# Variants of an antibody Fv against an Aggregatibacter UPF0033 domain-containing protein

Target, the UPF0033 domain-containing protein from Aggregatibacter: MEYQLDTREYRCPLPLLMTKNAVNTLAPNDVLTVWLATESDIEDFRLFCEAQQLFIDFEDQAQRILKIKKKCE

Starting Fv, numbered sequentially along each chain: VH: QVQLVQSGAEVKKPGASVKVSCKASGYDKDSYVINWMRQAPGQGLEWMGWILDWGDEITYADKFQGRVTFTLDTSISTAYMELSRLRSDDTAVYYCARMKFLLFQLVIYYWGQGTLVTVSS VL: DVVMTQSPLSLPVTLGQPASISCRSSQSVLLSNGYNMLHWYLQKPGQSPQLLIYLASNRASGVPDRFSGSGSGTDFTLKISRVEAEDVGVYYCMQNRHLPLTFGQGTKLEIK

Predicted starting complex, target first:
């Protein structure tokens, strides 16, 4: 399944909090696309993904979009 | 599954302070936001602000800025709201409420039972 | 602050008949992602508020299907297709699109 999470209209730290909660709903091979708020630091999301064994499948810094995927079983 | 249990009713004099506790029980993996609301007798609901469970991030509604303090003791899963320099128009039932993540949005879902605070001379 | 205006404020209804409550916001509560950050709560006598409808049109867990919500932007409606005795209480709309979070004045539903 593919899910979308638009955080652009939320203030820090809500974008990261919402992303943390959203990944709890992902099954293996699900994709979560996240639109980042202007003030969000992409490095914080990258560190979160590493700690949770999540892939960043696509990153567009100009558009501020991340695609987050659970690693296969 | 999450239950919020608040401290008991309080009677205070003008100028005093009150501290209401809100203890969460039940398991939830998600990070959460604890809101505080109040409801004066026969009146509607008024948001006082929120505190996040992880970042110690706090927002107070402007009306209460300078008189209210939110704290969180994560070791006992308990949030606190302290309101100082009480006036008679602070008489109300005070609620804590936790957001739930529904359709990838934050929605106020779990409510405490309410704590009546009466301010009288 | 976003003002939430409910109509009517008092709603006497005969058992088994439909009921409708309007909520209007002074600013749009629609996010660019298409969600309306507008929710409905019921406060039964002597109880805390409980969520009925979230994001304008989604029933919360355990809420009977006789409750429905609709609307977008600034104009929202809660409908009860057949009012039952357990539906008595005060209904509030609430928005969490803008800070501070704000509630409508409440609509008291009672059986006549």
């Amino acid at each position: 399944m593919e899910y979308q999470l638009d955080t652009r209209e939320y203030r820090c730290p809500l974008p990261l909090l919402m992303t943390k909660n959203a990944v709890n709903t992902l099954a293996p091979n699900d994709v979560l696309t996240v639109w980042l708020a202007t003030e969000s630091d992409i490095e914080d999301f990258r560190l979160f993904c590493e700690a949770q064994q999540l892939f960043i499948d696509f990153e567009d810094q100009a558009q501020r979009i991340l695609k987050i995927k659970k690693k296969c079983e | 599954q999450v239950q919020l249990v608040q401290s008991g009713a309080e009677v205070k004099k003008p100028g005093a302070s009150v501290k209401v506790s809100c203890k969460a029980s039940g398991y939830d993996k998600d990070s959460y936001v604890i809101n505080w609301m109040r409801q004066a007798p026969g009146q509607g609901l008024e948001w006082m602000g929120w505190i996040l469970d992880w970042g110690d991030e706090i927002t107070y509604a402007d009306k209460f800025q300078g008189r209210v303090t939110f704290t969180l003791d994560t070791s006992i899963s308990t949030a606190y709201m302290e309101l100082s320099r009480l006036r008679s128009d602070d008489t109300a039932v005070y609620y804590c409420a936790r957001m739930k993540f529904l359709l990838f949005q934050l929605v106020i879902y779990y409510w405490g039972q309410g704590t009546l605070v009466t301010v009288s001379s | 602050d976003v003002v939430m205006t409910q109509s009517p404020l008092s709603l006497p209804v005969t058992l088994g008949q439909p009921a409708s409550i309007s909520c209007r916001s002074s600013q749009s509560v629609l996010l660019s992602n298409g969600y309306n950050m507008l929710h409905w709560y019921l406060q039964k006598p002597g109880q805390s508020p409980q969520l009925l409808i979230y994001l304008a049109s989604n029933r919360a867990s355990g809420v009977p299907d006789r409750f429905s919500g609709s609307g977008s932007g600034t104009d929202f409606t809660l409908k009860i297709s057949r009012v039952e005795a357990e539906d008595v209480g005060v209904y509030y709309c609430m928005q969490n699109r803008h800070l501070p979070l704000t509630f409508g004045q409440g609509t008291k539903l009672e059986i006549k």

All structures and binding outcomes here are computed predictions, with no assay behind them.

## The VH CDR3 and CDR2 surfaces

Round 1 mutates VH phenylalanine 104 to glutamine. The ring rests against target Tyr3 and Leu5, on a strand, and Ala22, on a helix. The calculation strongly disfavors the mutation, so the starting design remains the reference, meaning the best design so far. No reliable pose emerges, probably because a polar amide is a poor cover for this hydrophobic patch.

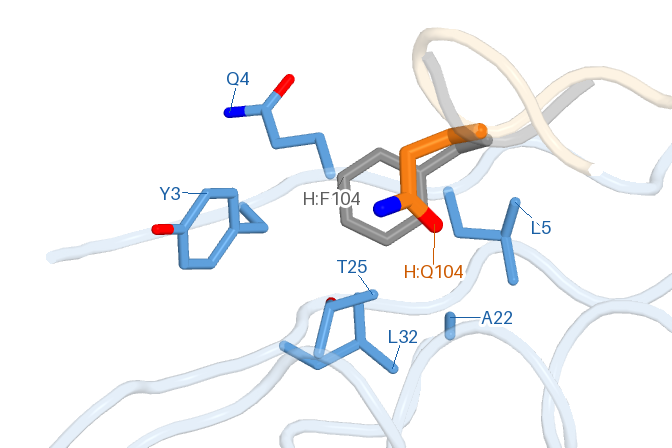
VH phenylalanine 104 (gray) to glutamine (orange), overlaid on the reference pose, with target residues including Tyr3, Leu5 and Ala22 in blue. These views use one predicted model apiece and draw its polar contacts as dashes; the text follows the consensus of the predictions, so the two can differ.

Round 2 changes VH threonine 59 to aspartate, at a CDR2 position that only grazes target Arg11. Predicted binding is far weaker, and the Fv cannot be placed with confidence. An acid near an arginine sounds attractive, and the marginal original contact does not explain the loss.

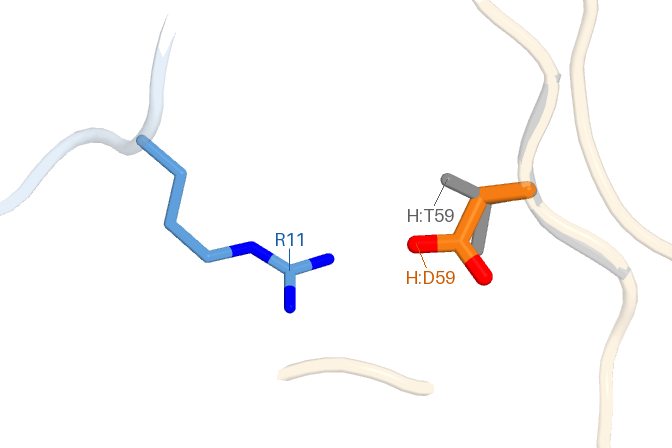
VH threonine 59 to aspartate, overlaid on the reference pose beside target Arg11.

In round 3, the mutation is VH leucine 52 to phenylalanine. The leucine lies against target Pro13, Leu14 and Leu17, where a loop meets the helix. Predicted affinity is about the same, and the reference stays. The ring touches the same three residues, while VH Leu106 loses target Met18. Extra bulk here apparently buys nothing.

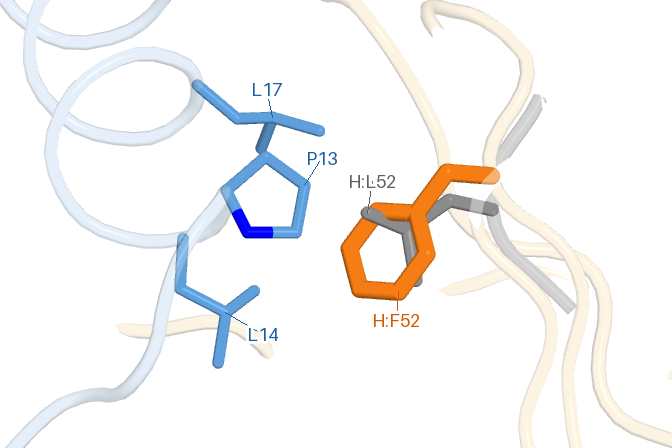
VH leucine 52 to phenylalanine, with target Pro13, Leu14 and Leu17.

Round 4 pairs VH phenylalanine 101 to leucine with VL methionine 37 to leucine. The phenylalanine covers Met18, Asn21 and Ala22 on the target helix, and the methionine brushes target Tyr10. The pair outperforms the reference in silico and replaces it.

Both leucines keep their predecessors' contacts. Elsewhere, VH Ser31 gains a hydrogen bond to target Lys20 and VH Phe104 reaches target Leu32, while VH Leu106 loses target Leu17 and VL Leu31 loses target Tyr10. A smaller residue at VH 101 may let the loops settle differently, though this round cannot separate the two mutations.

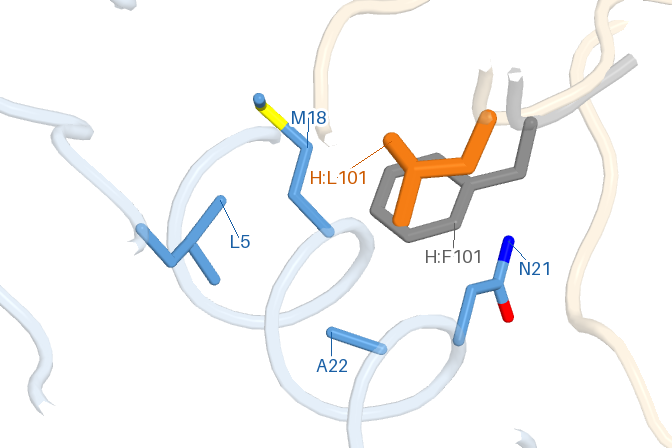
VH phenylalanine 101 to leucine, with target Leu5, Met18, Asn21 and Ala22.

## The polar rim and the patch around target Pro13 and Leu14

Round 5 combines VH leucine 52 to glycine with VL serine 32 to glycine. The leucine contacts target Pro13, Leu14 and Leu17, and the serine hydrogen-bonds to target Glu9 through both backbone and side chain. Predicted affinity is much lower, with no dependable pose. Lost packing, the missing hydroxyl and floppier loops could all contribute.

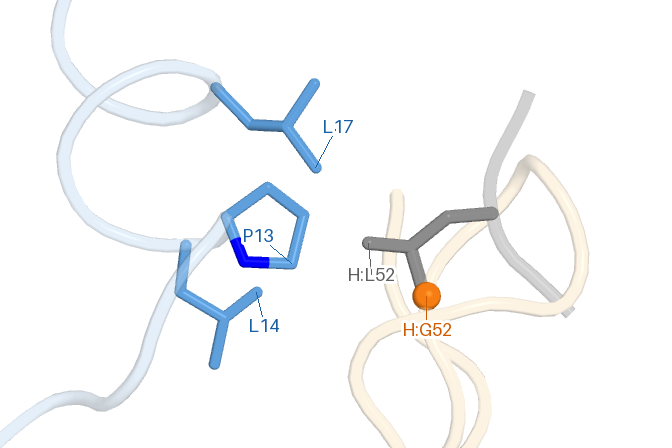
VH leucine 52 to glycine, with target Pro13, Leu14 and Leu17.

Round 6 takes VH aspartate 30 to asparagine and VH glutamate 57 to aspartate. VH Asp30 touches target Asn21 and hydrogen-bonds to target Asn24, while VH Glu57 leans on target Pro13. The pair is heavily disfavored by the calculation and yields no trustworthy complex. The shorter acid may fall short of the proline, but either mutation could be responsible.

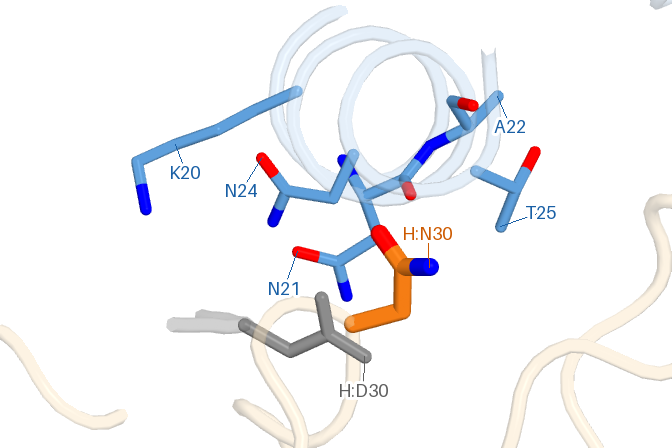
VH aspartate 30 to asparagine, overlaid on the reference pose near target Lys20, Asn21 and Asn24.

Round 7 mutates VH tryptophan 50 to phenylalanine, where the indole sits against target Leu14. This is expected to reduce affinity sharply. The binding mode becomes uncertain, which suggests that a smaller aromatic ring cannot replace the indole's reach or its support of neighboring loops.

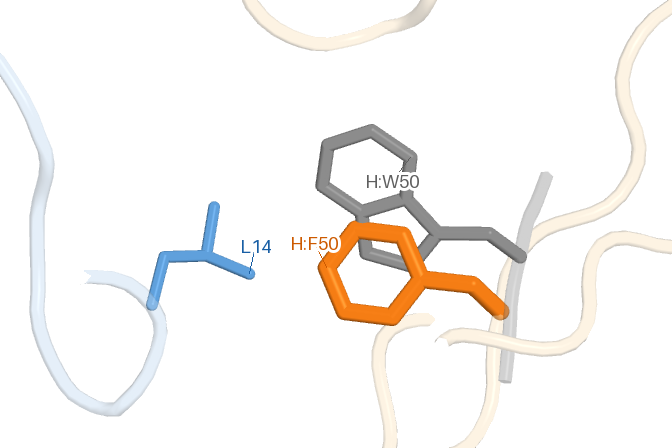
VH tryptophan 50 to phenylalanine, with target Leu14.

Round 8 changes VH leucine 52 to isoleucine, again at the contact with target Pro13, Leu14 and Leu17. Predicted binding is stronger, and the variant becomes the reference. VH Ile52 keeps the target's Pro13 and Leu14 but gives up Leu17. The benefit may come from shape, since a beta-branched side chain could fit more snugly or steady the local backbone.

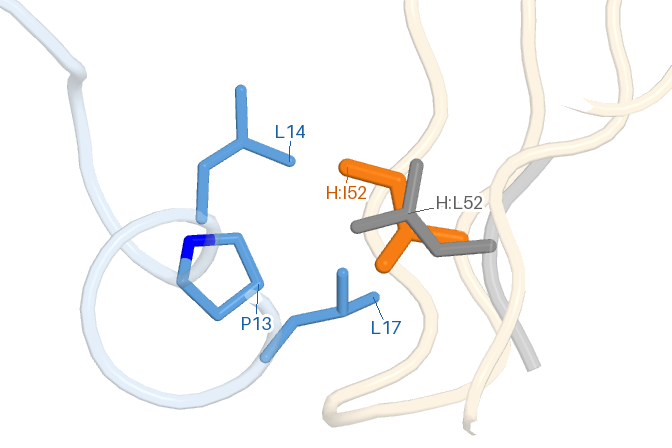
VH leucine 52 to isoleucine, with target Pro13, Leu14 and Leu17.

Round 9 returns VH isoleucine 52 to leucine and changes VH leucine 106 to phenylalanine. The former touches target Pro13 and Leu14, the latter target Leu14 and Met18. The variant underperforms badly in silico and has no convincing pose. Since the round 4 design docks well and differs only at VH 106, the phenylalanine is the likely cause, perhaps by crowding the helix.

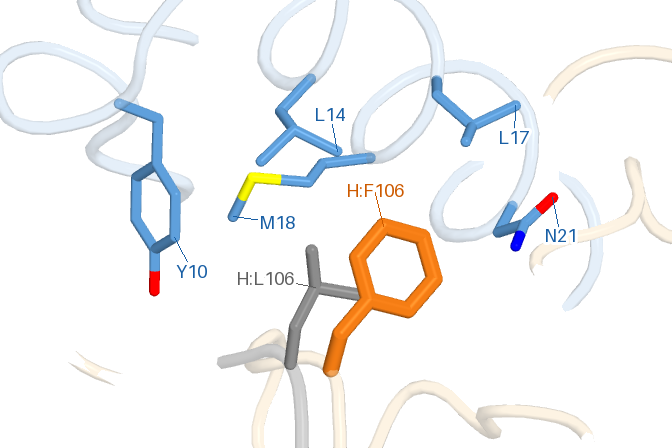
VH leucine 106 to phenylalanine, with target Tyr10, Leu14, Leu17 and Met18.

Round 10 joins VH isoleucine 52 to methionine with VL leucine 31 to tyrosine. The isoleucine meets target Pro13 and Leu14, and the leucine meets target Glu9. Predicted affinity is lower.

VH Met52 adds target Leu17. VL Tyr31 lies against target Asp6, Glu9 and Tyr10 and hydrogen-bonds to the backbone of the first two, and VL Ser32 also bonds to target Asp6. However, VH Leu106 loses target Leu14. New polar contacts at the rim may not repay poorer packing in the center.

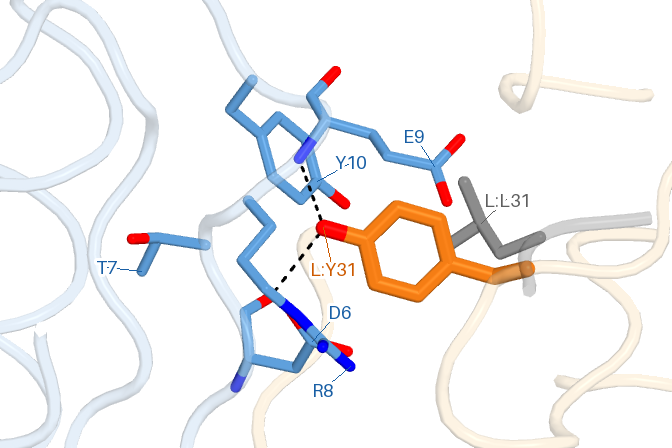
VL leucine 31 to tyrosine, with the target stretch from Asp6 to Tyr10.

## Along the target helix

Round 11 mutates VH lysine 29 to tryptophan and VH glutamate 57 to valine. The lysine's backbone hydrogen-bonds to target Lys20, and the glutamate rests on target Pro13. The calculation disfavors this pair by a wide margin. Without a credible pose, a bulky indole disturbing CDR1 and a poor fit for valine are both plausible.

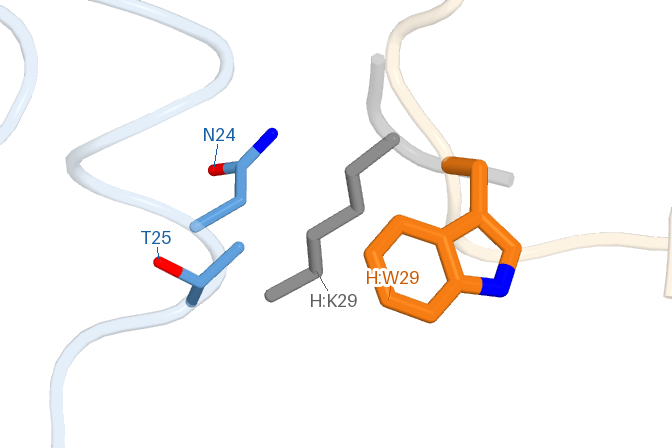
VH lysine 29 to tryptophan, overlaid on the reference pose near target Asn24 and Thr25.

Round 12 reverts VH leucine 101 to phenylalanine, at the contact with target Met18, Asn21 and Ala22. Predicted binding is weaker. The ring keeps those partners and VH Phe104 gains target Gln4, but VH Lys29 loses its bond to target Lys20 and VH Leu106 loses target Leu14. This single mutation supports a role for VH Leu101 in round 4, with the larger ring probably nudging its neighbors off the helix.

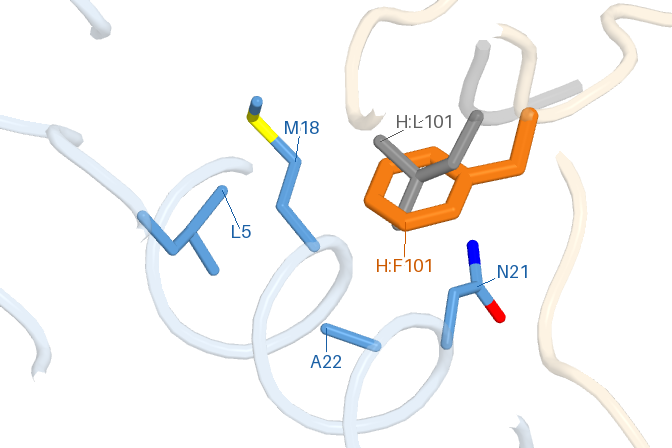
VH leucine 101 to phenylalanine, with target Leu5, Met18, Asn21 and Ala22.

Round 13 takes VH lysine 29 to threonine and VH threonine 59 to serine. The lysine has its backbone bond to target Lys20, while VH Thr59 has no consistent partner on the target. The pair is expected to reduce affinity. VH Thr29 keeps the backbone bond and adds a hydrogen bond to target Asn24, and VH Ser59 still lacks a steady contact, so the contacts leave the decline unexplained.

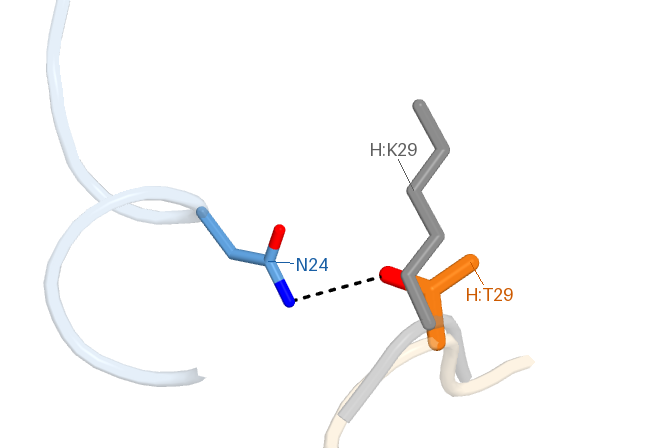
VH lysine 29 to threonine, with target Asn24.

In round 14, the mutations are VH aspartate 53 to isoleucine and VL leucine 37 to isoleucine. The old residues only skim target Leu17 and Tyr10, respectively. Predicted affinity is far lower, and the complex is poorly defined. Such light contacts cannot account for this, though either residue might help shape its loop.

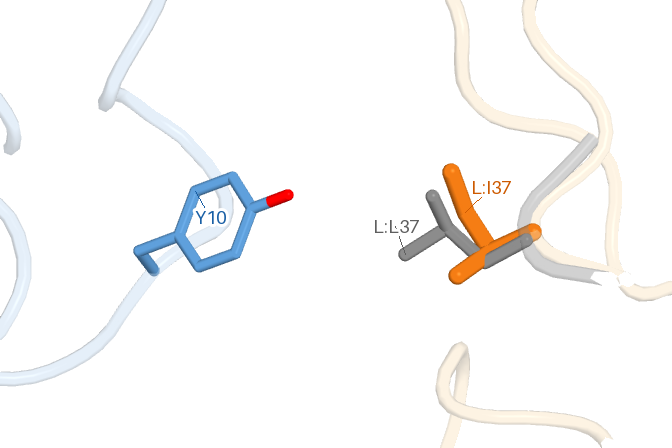
VL leucine 37 to isoleucine, overlaid on the reference pose beside target Tyr10.

Round 15 combines VH aspartate 30 to asparagine with VH leucine 101 to isoleucine. The aspartate engages target Asn21 and Asn24, and the leucine covers target Met18, Asn21 and Ala22. In silico, the variant greatly underperforms and finds no reliable pose. VH Asn30 also appears in round 6, which makes it a suspect, but branching nearer the backbone at VH 101 could hurt too.

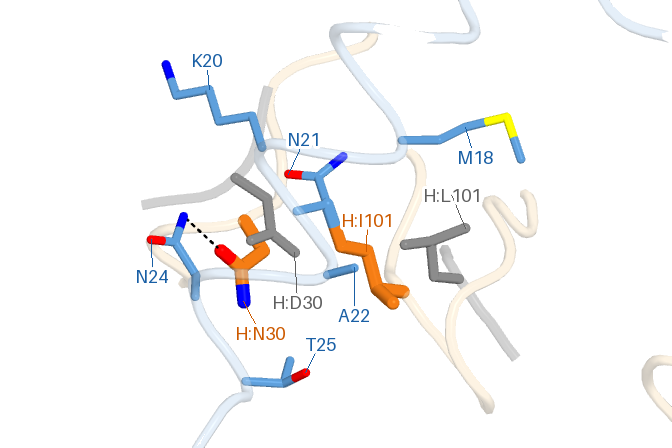
VH aspartate 30 to asparagine and leucine 101 to isoleucine, with target Met18, Asn21, Ala22 and Asn24.

Round 16 changes VH aspartate 30 to leucine and VH tryptophan 54 to isoleucine. The aspartate touches target Asn21 and hydrogen-bonds to target Asn24, while the tryptophan lies on target Leu16 and Lys20. The pair is expected to enhance affinity and becomes the reference.

VH Leu30 gives up the hydrogen bond and packs against both asparagines, and VH Ile54 nestles among target Pro13, Leu16 and Leu17. VH Leu106 gains target Tyr10, while VH Lys29 loses its bond to target Lys20 and VL Asn33 leaves target Asp6. Aliphatic side chains may match this helix face better, though neither mutation can be credited alone.

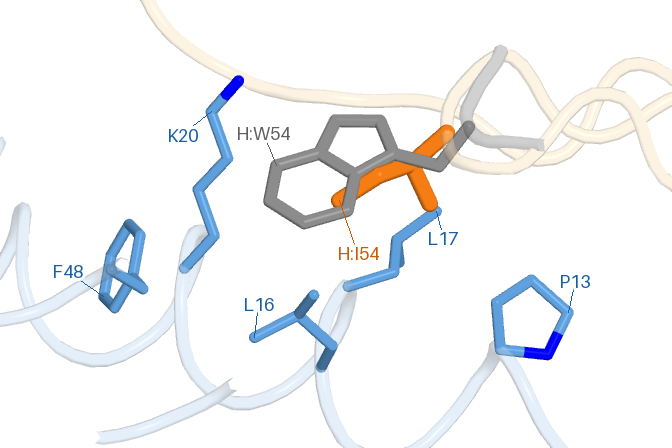
VH tryptophan 54 to isoleucine, with target Pro13, Leu16, Leu17 and Lys20.

Round 17 pairs VH leucine 101 to isoleucine with VL leucine 99 to histidine. The first leucine sits on target Met18, Asn21 and Ala22, and the second just reaches target Arg11. Predicted binding is much weaker, with no settled pose. The echo of round 15 casts suspicion on VH Ile101, although both rounds include another mutation.

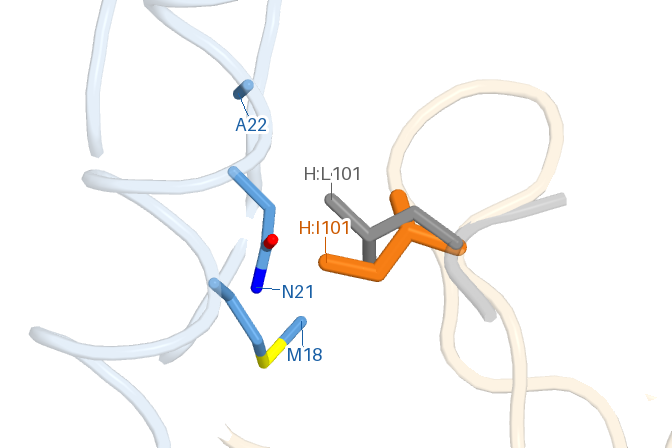
VH leucine 101 to isoleucine, with target Met18, Asn21 and Ala22.

Round 18 mutates VH lysine 29 to leucine and VH isoleucine 54 to leucine. The lysine now only grazes target Lys20 and Asn24, and the isoleucine contacts target Pro13, Leu16 and Leu17. The calculation strongly disfavors the pair. VH Leu54 keeps the same partners, VH Leu29 makes no lasting contact, and VH Ser31 loses its packing on target Leu17 and Lys20 along with its hydrogen bond to that lysine. Either mutation may have shifted CDR1 away from the helix.

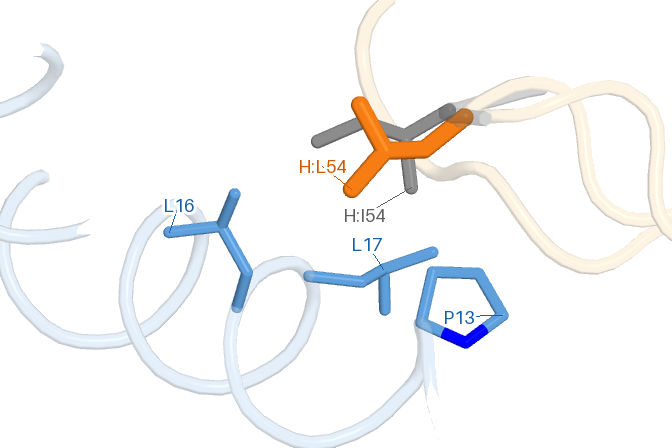
VH isoleucine 54 to leucine, with target Pro13, Leu16 and Leu17.

## The interface as a whole

The best design overall comes from round 16 and carries VH Leu30, Ile52, Ile54 and Leu101 with VL Leu37. Its predicted affinity is far higher than the starting design's, and its interface is modelled with confidence.

Final Fv: VH: QVQLVQSGAEVKKPGASVKVSCKASGYDKLSYVINWMRQAPGQGLEWMGWIIDIGDEITYADKFQGRVTFTLDTSISTAYMELSRLRSDDTAVYYCARMKLLLFQLVIYYWGQGTLVTVSS VL: DVVMTQSPLSLPVTLGQPASISCRSSQSVLLSNGYNLLHWYLQKPGQSPQLLIYLASNRASGVPDRFSGSGSGTDFTLKISRVEAEDVGVYYCMQNRHLPLTFGQGTKLEIK

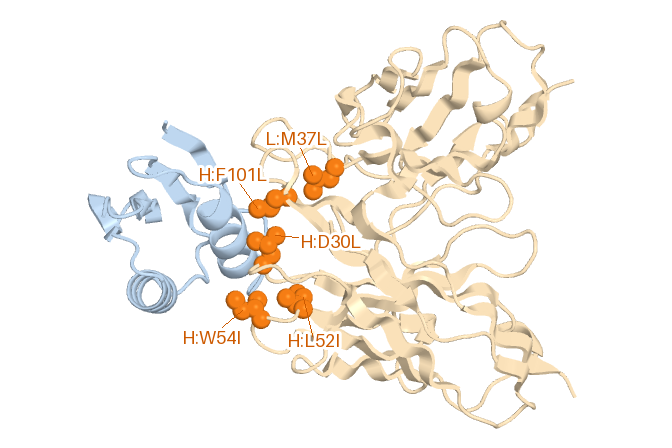
The final complex, with the target pale blue, the Fv pale orange and side chains that differ from the start as orange spheres.

The predictions favor medium-sized aliphatic side chains along the target from Pro13 to Asn24. The evidence is clearest for VH Ile52 and Leu101, while VH Leu30 and Ile54 are supported as a pair, and VH 106 does better as leucine than as phenylalanine. Large aromatics are favored at VH Trp50, on target Leu14, and at VH Phe104, spanning target Tyr3, Leu5 and Ala22.

Around that core, the favored model keeps polar links from VH Ser31 to target Lys20 and Asn21, from VH Gln105 to target Tyr10, and from VL Ser32 and Arg97 to target Glu9, although none is tested alone.

The calculations argue against glutamine at VH 104, a smaller ring at VH 50, aspartate at VH 59 and phenylalanine at VH 101 or 106. Less directly, they caution against VH Asn30, VH Ile101, replacing VH Glu57 and stripping contact residues to glycine. On this target they appear to reward close hydrophobic fit more than extra hydrogen bonds at the rim.